The site on this DUF4160 domain-containing protein from Granulicella posed a problem of mixed chemistry: hydrophobic side chains lay between a glutamate-rich helix and arginine-bearing strands. An antibody Fv had to cover the greasy surface while accommodating both kinds of charge.

Target: MPTILRFRGFNIMVFTDDHEPAHIHARGRGVQAVFLLNCAGGPVLLQRSEGTTVAEEAALARFITENRAILCEAWEELHGHTRSA

Starting Fv: VH: QVQLVQSGAEVKKPGSSVKVSCKASGGSFKPLAVSWVRQAPGQGLEWMGGIVPINGKTNYAQKFQGRVTITADESTSTAYMELSSLRSEDTAVYYCARLGGGDDDDDDDDDDDEPIWGQGTTVTVSS VL: QSALTQPASVSASPGQSITISCTGTSSDVRLGQLVSWYQQHPGKAPKLLIFDVDKRASGVSHRFSGSKSGNTASLTISGLQAEDEADYYCSSILSPIRDVFGTGTKVTVL

Modelled complex:
């Protein structure tokens, strides 16, 4: 699964077999969390987590928000459908 | 064992087109993104464009927009780059590479993140 | 498309250390988080040295190290040897199918 960014030992990933709405998997240190991107506008939201602390989740949400444009671009590239010219 | 294998060298006349192939091989290796990079003699590395084979999504460098077409055939694990309206300035070595995006298996091996390059294809454009 | 900015050349004597910079110039030619460095000897294909900013590729000497601060990445070659004389390129992955390369740096060993 493609890692788009790295943050404090987390891989910030877009899974190719996921479907809408756009979301991000953060995995590392034996723990994980999933965030809704809200690429059209609105807050980045924690959807679920396993083993992450509240502080980690807050730091991840901020990092994902700060990098939303790049992550939404990656989502569109991996889940978009276009015809090659 | 994983590799990208490109088609052989080509000599072309100005105004023609060239199509270079890039086959992913080695077990279950299937790159999630394939990039094309060229290098003219004495020049630097230049990104041309890329494709996501599973959905056909492409992106092209502005310099090549309109002359380059990148395609992929998932059934053969092969990507293609076609450059049209060739000029002498298009004489270069053309590389395919998996620079990012990992591959299509679920192996968490760190090697899945390491860039992989094809061997290069020399295209010579001369009259 | 523009390239990431690198110095055109760097030179030093054997045994010294050098640092090659790689800097983004605009929003379209930015330095992303995932940076790689390549070594290229004349007539040969580029060889990967560093990926993910600071991870050495398999078989690459510990004399090569990478770092990044803000919009600038750096490759450091310590204990410079004659065989390090080559061209060096940085690259940045901006998205799965959007990449950028540096202008290249010729390293001369005096």
């Amino acid at each position: 699964m493609p890692t788009i960014l790295r943050f404090r030992g987390f891989n910030i990933m877009v899974f190719t077999d996921d479907h809408e709405p756009a979301h991000i998997h953060a995995r590392g240190r034996g723990v994980q969390a999933v965030f809704l991107l809200n690429c059209a506008g609105g807050p980045v939201l924690l959807q679920r987590s396993e083993g992450t602390t509240v502080a980690e989740e807050a730091a991840l949400a901020r990092f994902i928000t700060e990098n939303r444009a790049i992550l939404c671009e990656a989502w569109e590239e991996l889940h978009g459908h276009t015809r090659s010219a | 064992q994983v590799q990208l294998v490109q088609s052989g060298a080509e000599v072309k006349k100005p105004g023609s087109s060239v199509k270079v192939s890039c086959k992913a091989s080695g077990g279950s290796f299937k790159p999630l993104a394939v990039s094309w990079v060229r290098q003219a003699p004495g020049q630097g590395l230049e990104w041309m464009g890329g494709i996501v084979p599973i959905n056909g999504k492409t992106n092209y460098a502005q310099k090549f927009q309109g002359r380059v077409t990148i395609t992929a055939d998932e059934s053969t694990s092969t990507a293609y780059m076609e450059l049209s309206s060739l000029r002498s300035e298009d004489t270069a070595v053309y590389y395919c590479a998996r620079l990012g995006g990992g591959d299509d298996d679920d192996d968490d091996d760190d090697d899945d993140d390491e860039p992989i390059w094809g061997q290069g294809t020399t295209v010579t454009v001369s009259s | 498309q523009s390239a990431l900015t690198q110095p055109a050349s760097v030179s030093a004597s054997p045994g010294q250390s050098i640092t090659i910079s790689c800097t983004g110039t605009s929003s379209d030619v930015r330095l992303g988080q995932l940076v790689s460095w390549y070594q290229q000897h004349p007539g040969k294909a580029p060889k990967l040295l560093i990926f993910d900013v600071d991870k050495r590729a398999s078989g690459v000497s510990h004399r090569f190290s990478g770092s990044k601060s803000g919009n600038t990445a750096s490759l450091t070659i310590s204990g410079l040897q004659a065989e390090d004389e080559a061209d060096y390129y940085c690259s940045s992955i901006l998205s799965p199918i959007r990449d950028v390369f540096g202008t290249g740096t010729k390293v001369t060993v005096l």

Every structure and binding outcome here came from computation, with nothing measured. Numbering runs sequentially along each chain; antibody residues are marked heavy or light, and the rest are the target's.

## Round 1: light Pro96→Leu

Light Pro96, in CDR-L3, rested against Ile4, Ala74 and Leu78. With leucine, predicted affinity stood above that of the starting design, and this became the incumbent. Leucine gave up Ile4 but added packing and a backbone hydrogen bond to Glu77. A better fit along the helix probably outweighed a few contacts lost elsewhere.

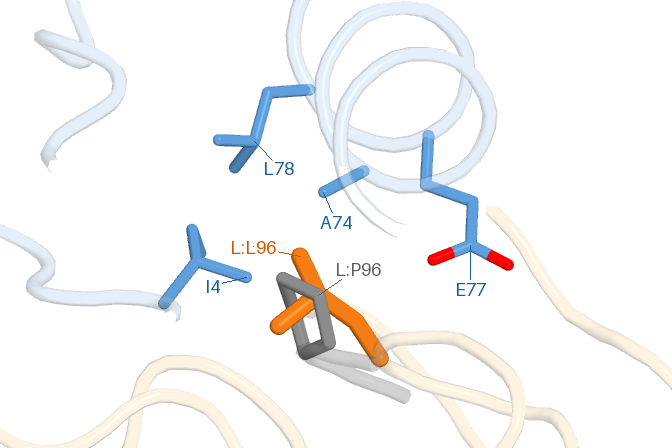
Light Pro96→Leu, with the old side chain gray, the new one orange, and target residues Ile4, Ala74, Glu77 and Leu78 blue. Here and below, any dashes link polar atoms that lie close in one sampled model; the discussion ignores those that don't recur across predictions.

## Round 2: heavy Gly100→Phe

Heavy Gly100, in CDR-H3, had no steady partner. The prediction for phenylalanine was enhanced binding, and the swap was kept. The ring reached Ile4, plausibly burying hydrophobic surface that glycine could not cover, while heavy Asp110 came up against Arg6.

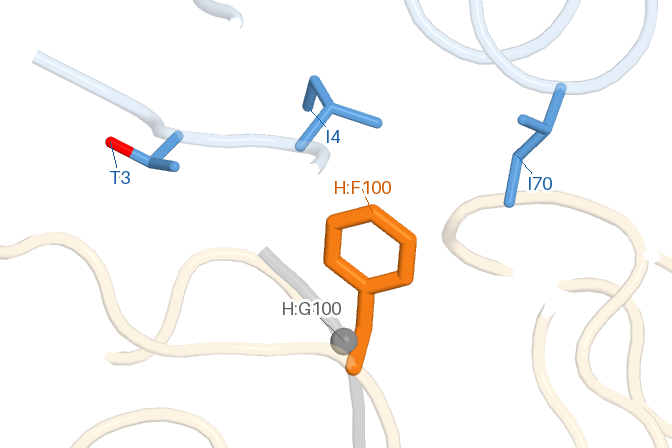
Heavy Gly100→Phe near Thr3, Ile4 and Ile70.

## Round 3: light Ile97→Asn

Light Ile97 lay against Glu77. Versus the incumbent, the asparagine variant was predicted to be much the weaker binder, and was dropped. It could not be placed reliably on the target, so its contacts were unknown; the branched hydrocarbon may have helped shape CDR-L3.

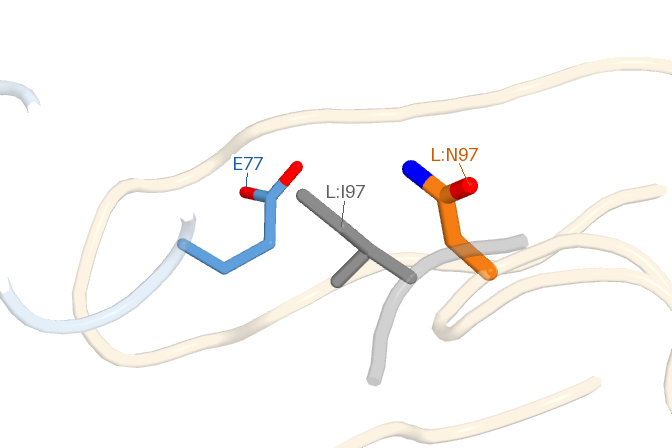
Light Ile97→Asn with Glu77.

## Round 4: heavy Leu32→Gly

Heavy Leu32, in CDR-H1, touched Pro2. The computed verdict on glycine was reduced binding, so leucine stayed. Glycine held no lasting contact, and heavy Asp110 left Arg6. Removing the side chain presumably uncovered the proline's nonpolar ring.

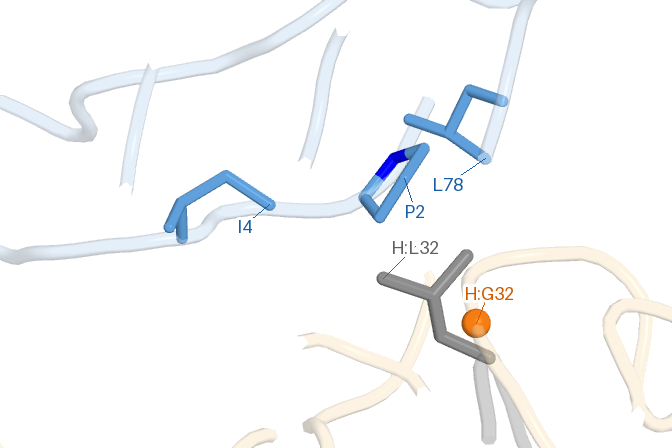
Heavy Leu32→Gly near Pro2, Ile4 and Leu78.

## Round 5: heavy Asp113→Ser

Heavy Asp113, in CDR-H3, leaned on Arg6 and formed a salt bridge with it. Modelled affinity after the swap fell below the incumbent's, so aspartate remained. Serine only grazed Arg6, and heavy Asp110 lost it too. The missing charge pair was the likely cost.

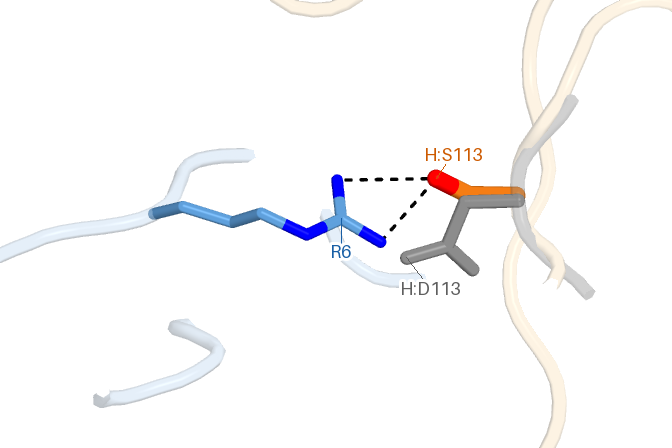
Heavy Asp113→Ser beside Arg6, with the old binder laid onto the new pose.

## Round 6: heavy Asp110→Ser

Heavy Asp110 also touched Arg6, but without a salt bridge. Serine was predicted to do essentially nothing to binding, and the incumbent stood. The contact disappeared, suggesting that it had been worth little and that its loss hardly explained the previous two results.

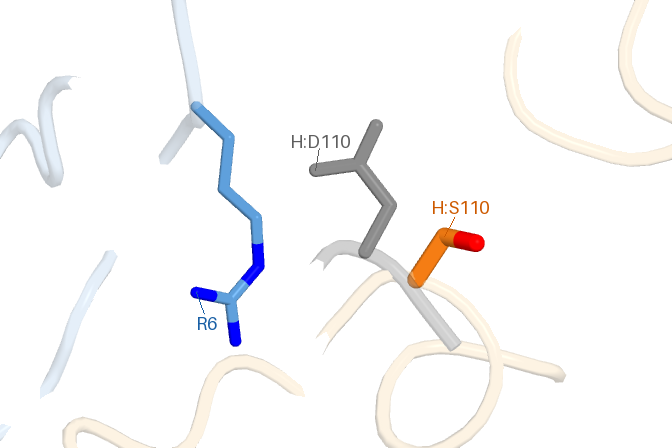
Heavy Asp110→Ser near Arg6.

## Round 7: light Leu94→Val

Light Leu94, in CDR-L3, just brushed Ile70 and Glu73. The valine variant was probably the weaker binder by the prediction, and was set aside. Valine brushed only Ile70, and heavy Asp110 again left Arg6. Such marginal changes did not explain the result.

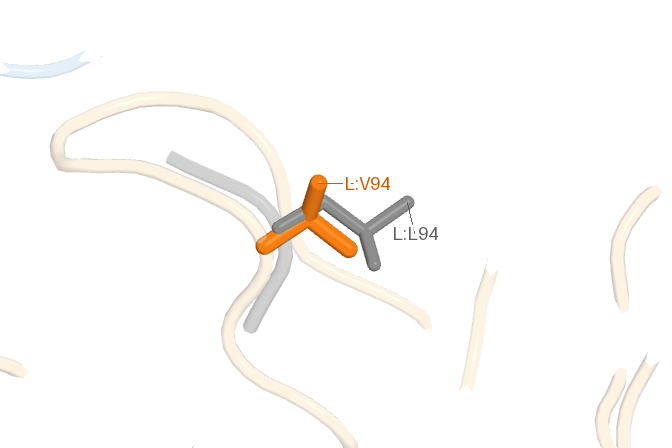
Light Leu94→Val, with no target residue close enough to be drawn.

## Round 8: heavy Asp103→Tyr

Heavy Asp103, in CDR-H3, made only glancing contact with Met1. The predicted verdict on tyrosine was improved binding, giving a new incumbent. Tyrosine settled against Thr16, and light Gln33 picked up Phe63. A broad ring probably offered more packing surface than the short carboxylate had.

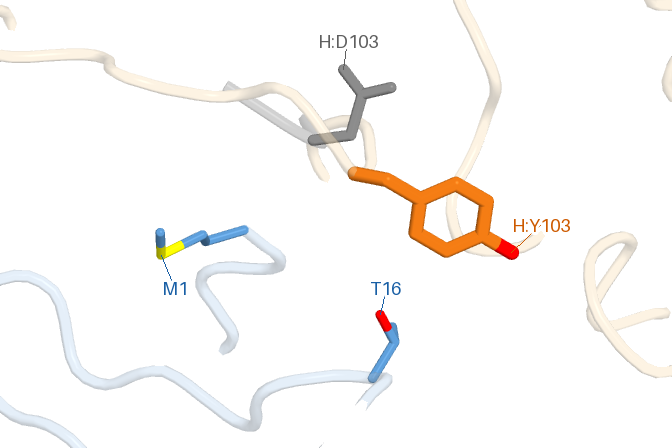
Heavy Asp103→Tyr near Met1 and Thr16, with the old binder laid onto the new pose.

## Round 9: heavy Asp110→Phe

Heavy Asp110 was still resting against Arg6. With phenylalanine, expected affinity stood below the incumbent's, and the swap was discarded. The ring found no steady partner, and light Gln33 moved from Phe63 to Asn67. Since serine had been tolerated, unburied hydrophobic bulk seemed a likelier cause than the lost charge.

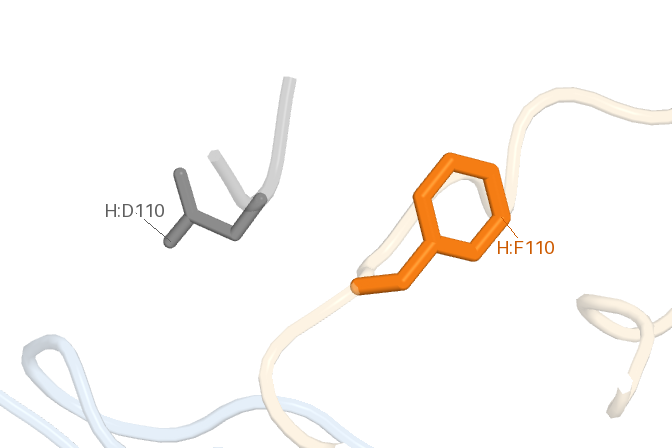
Heavy Asp110→Phe, with the old binder laid onto the new pose and no target residue near enough to be drawn.

## Round 10: light Ser95→Thr

Light Ser95, in CDR-L3, sat against Glu73 and hydrogen-bonded to Glu77. The predicted call on threonine was sharply reduced binding, so serine stayed. Both interactions survived, leaving the drop unexplained by contacts, though the extra methyl might have strained the loop.

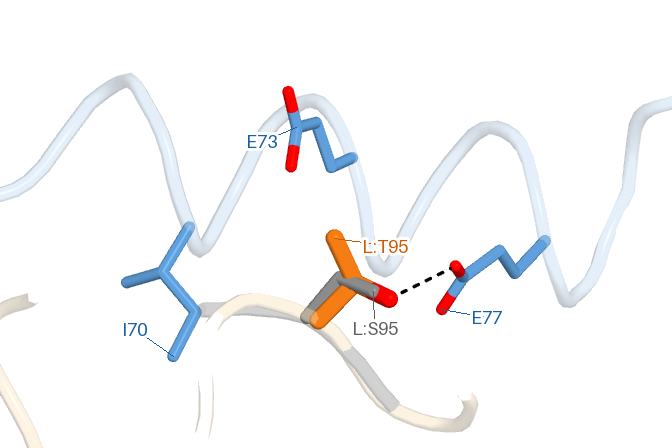
Light Ser95→Thr near Ile70, Glu73 and Glu77.

## Round 11: heavy Asp105→Leu

Heavy Asp105, in CDR-H3, skimmed Met1. Against the incumbent, the leucine variant was modelled as the weaker binder and was not kept. Leucine engaged nothing consistently, and light Gln33 again traded Phe63 for Asn67. As in round 9, a soluble side chain had perhaps given way to exposed grease.

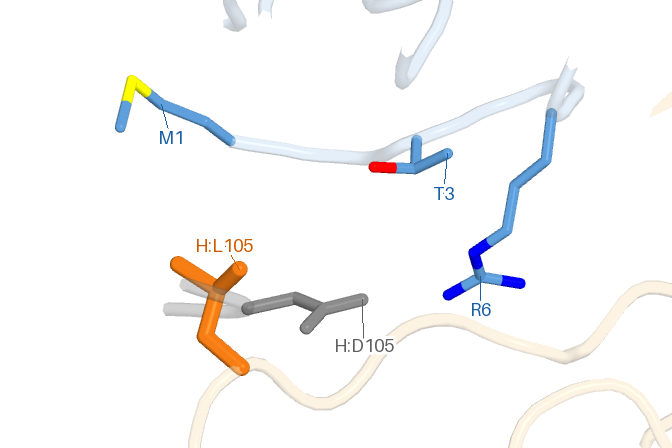
Heavy Asp105→Leu near Met1, Thr3 and Arg6.

## Round 12: light Gly32→Phe and Gln33→Lys

In CDR-L1, light Gly32 had no regular contact, while light Gln33 touched Phe63. The computed verdict on the pair was improved binding, and both were carried forward.

The phenylalanine found no steady partner, whereas the lysine lay against Asn67 and hydrogen-bonded to it. The pose shifted: light Arg30 reached Ala69 and Ile70, and light Asp52 gained packing against Arg6 as heavy Asp113 lost it. Broader coverage of the helix may have helped, but neither swap could be credited alone.

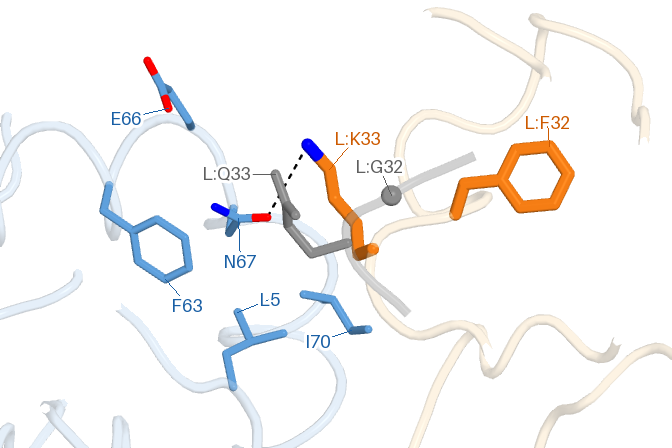
Light Gly32→Phe and Gln33→Lys near Leu5, Phe63, Glu66, Asn67 and Ile70.

## Round 13: heavy Ile54→Gln

Heavy Ile54, in CDR-H2, nestled against Thr16. Predicted affinity with glutamine stood below the incumbent's, so isoleucine remained. Glutamine merely grazed Thr16 and Leu78; heavy Asp105 reached Met1, but light Asp52 lost its packing against Arg6. A flexible amide probably suited the threonine less than a compact hydrocarbon did.

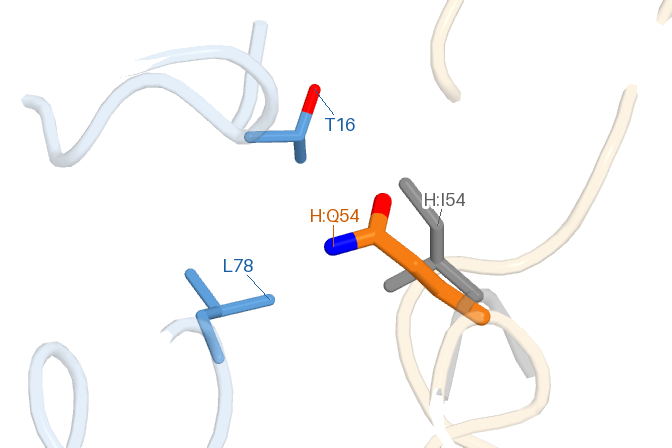
Heavy Ile54→Gln near Thr16 and Leu78.

## Round 14: heavy Gly102→Ala and light Lys33→Leu

Heavy Gly102, in CDR-H3, brushed Met1 and Pro2, and light Lys33 held Asn67. Together the swaps were predicted to reduce binding greatly, and neither was kept.

Alanine skimmed Thr3, and leucine turned to Ile70, abandoning the hydrogen bond. Heavy Phe100 gained Ile70 and heavy Asp113 regained packing against Arg6, but light Arg30 lost Ile70 and light Asp52 lost Arg6, salt bridge included. The polar losses plausibly outweighed the new packing, though either swap could have been responsible.

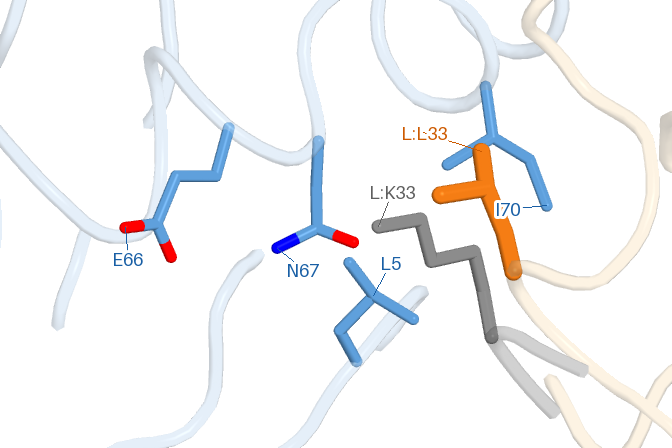
Light Lys33→Leu near Leu5, Glu66, Asn67 and Ile70.

## Round 15: light Phe51→Tyr

Light Phe51, a framework residue, made only faint contact with Arg6. Versus the incumbent, the tyrosine variant was predicted to be about an equally good binder, and phenylalanine stayed. The contact remained faint, the hydroxyl apparently adding nothing useful.

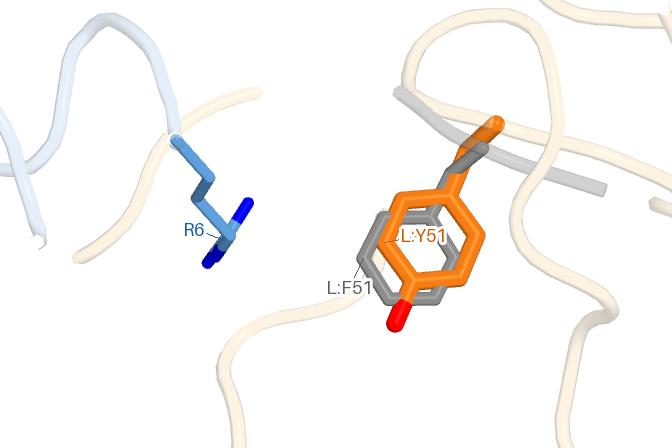
Light Phe51→Tyr beside Arg6.

## What the predictions favored

The best design was that of round 12, carrying heavy Gly100→Phe and Asp103→Tyr with light Gly32→Phe, Gln33→Lys and Pro96→Leu. It was predicted to bind far better than the start, through a confidently modelled interface.

Final Fv: VH: QVQLVQSGAEVKKPGSSVKVSCKASGGSFKPLAVSWVRQAPGQGLEWMGGIVPINGKTNYAQKFQGRVTITADESTSTAYMELSSLRSEDTAVYYCARLFGGYDDDDDDDDDDEPIWGQGTTVTVSS VL: QSALTQPASVSASPGQSITISCTGTSSDVRLFKLVSWYQQHPGKAPKLLIFDVDKRASGVSHRFSGSKSGNTASLTISGLQAEDEADYYCSSILSLIRDVFGTGTKVTVL

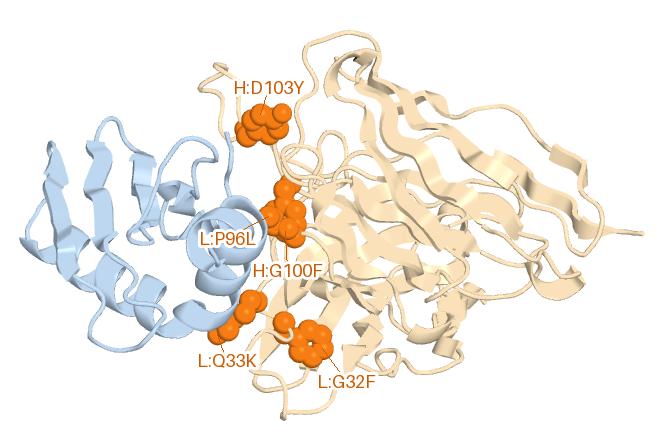
The final complex, with the target pale blue, the binder pale orange, and side chains differing from the start as orange spheres.

The predictions favored nonpolar cover wherever it met a partner: heavy Phe100 on Ile4, heavy Leu32 on Pro2 and Leu78, and heavy Ile54 and Tyr103 on Thr16. Along the helix they favored small, hydrogen-bonding light Ser95 at Glu77, accompanied by leucines at light 94 and 96 and isoleucine at light 97.

Around this packing, the preferred model paired Arg6 with the carboxylates of heavy Asp113 and light Asp52, and Asn67 with light Lys33, although only the first was tested alone. Heavy Asp108's salt bridge to Arg27 and heavy Asn55's hydrogen bonds to the backbone of Glu77 and Leu78 went untested.

The predictions argued against shrinking the nonpolar contacts or making them polar, removing heavy Asp113's charge, branching light 95, and placing hydrophobic side chains at heavy 105 or 110, where they found nothing to cover.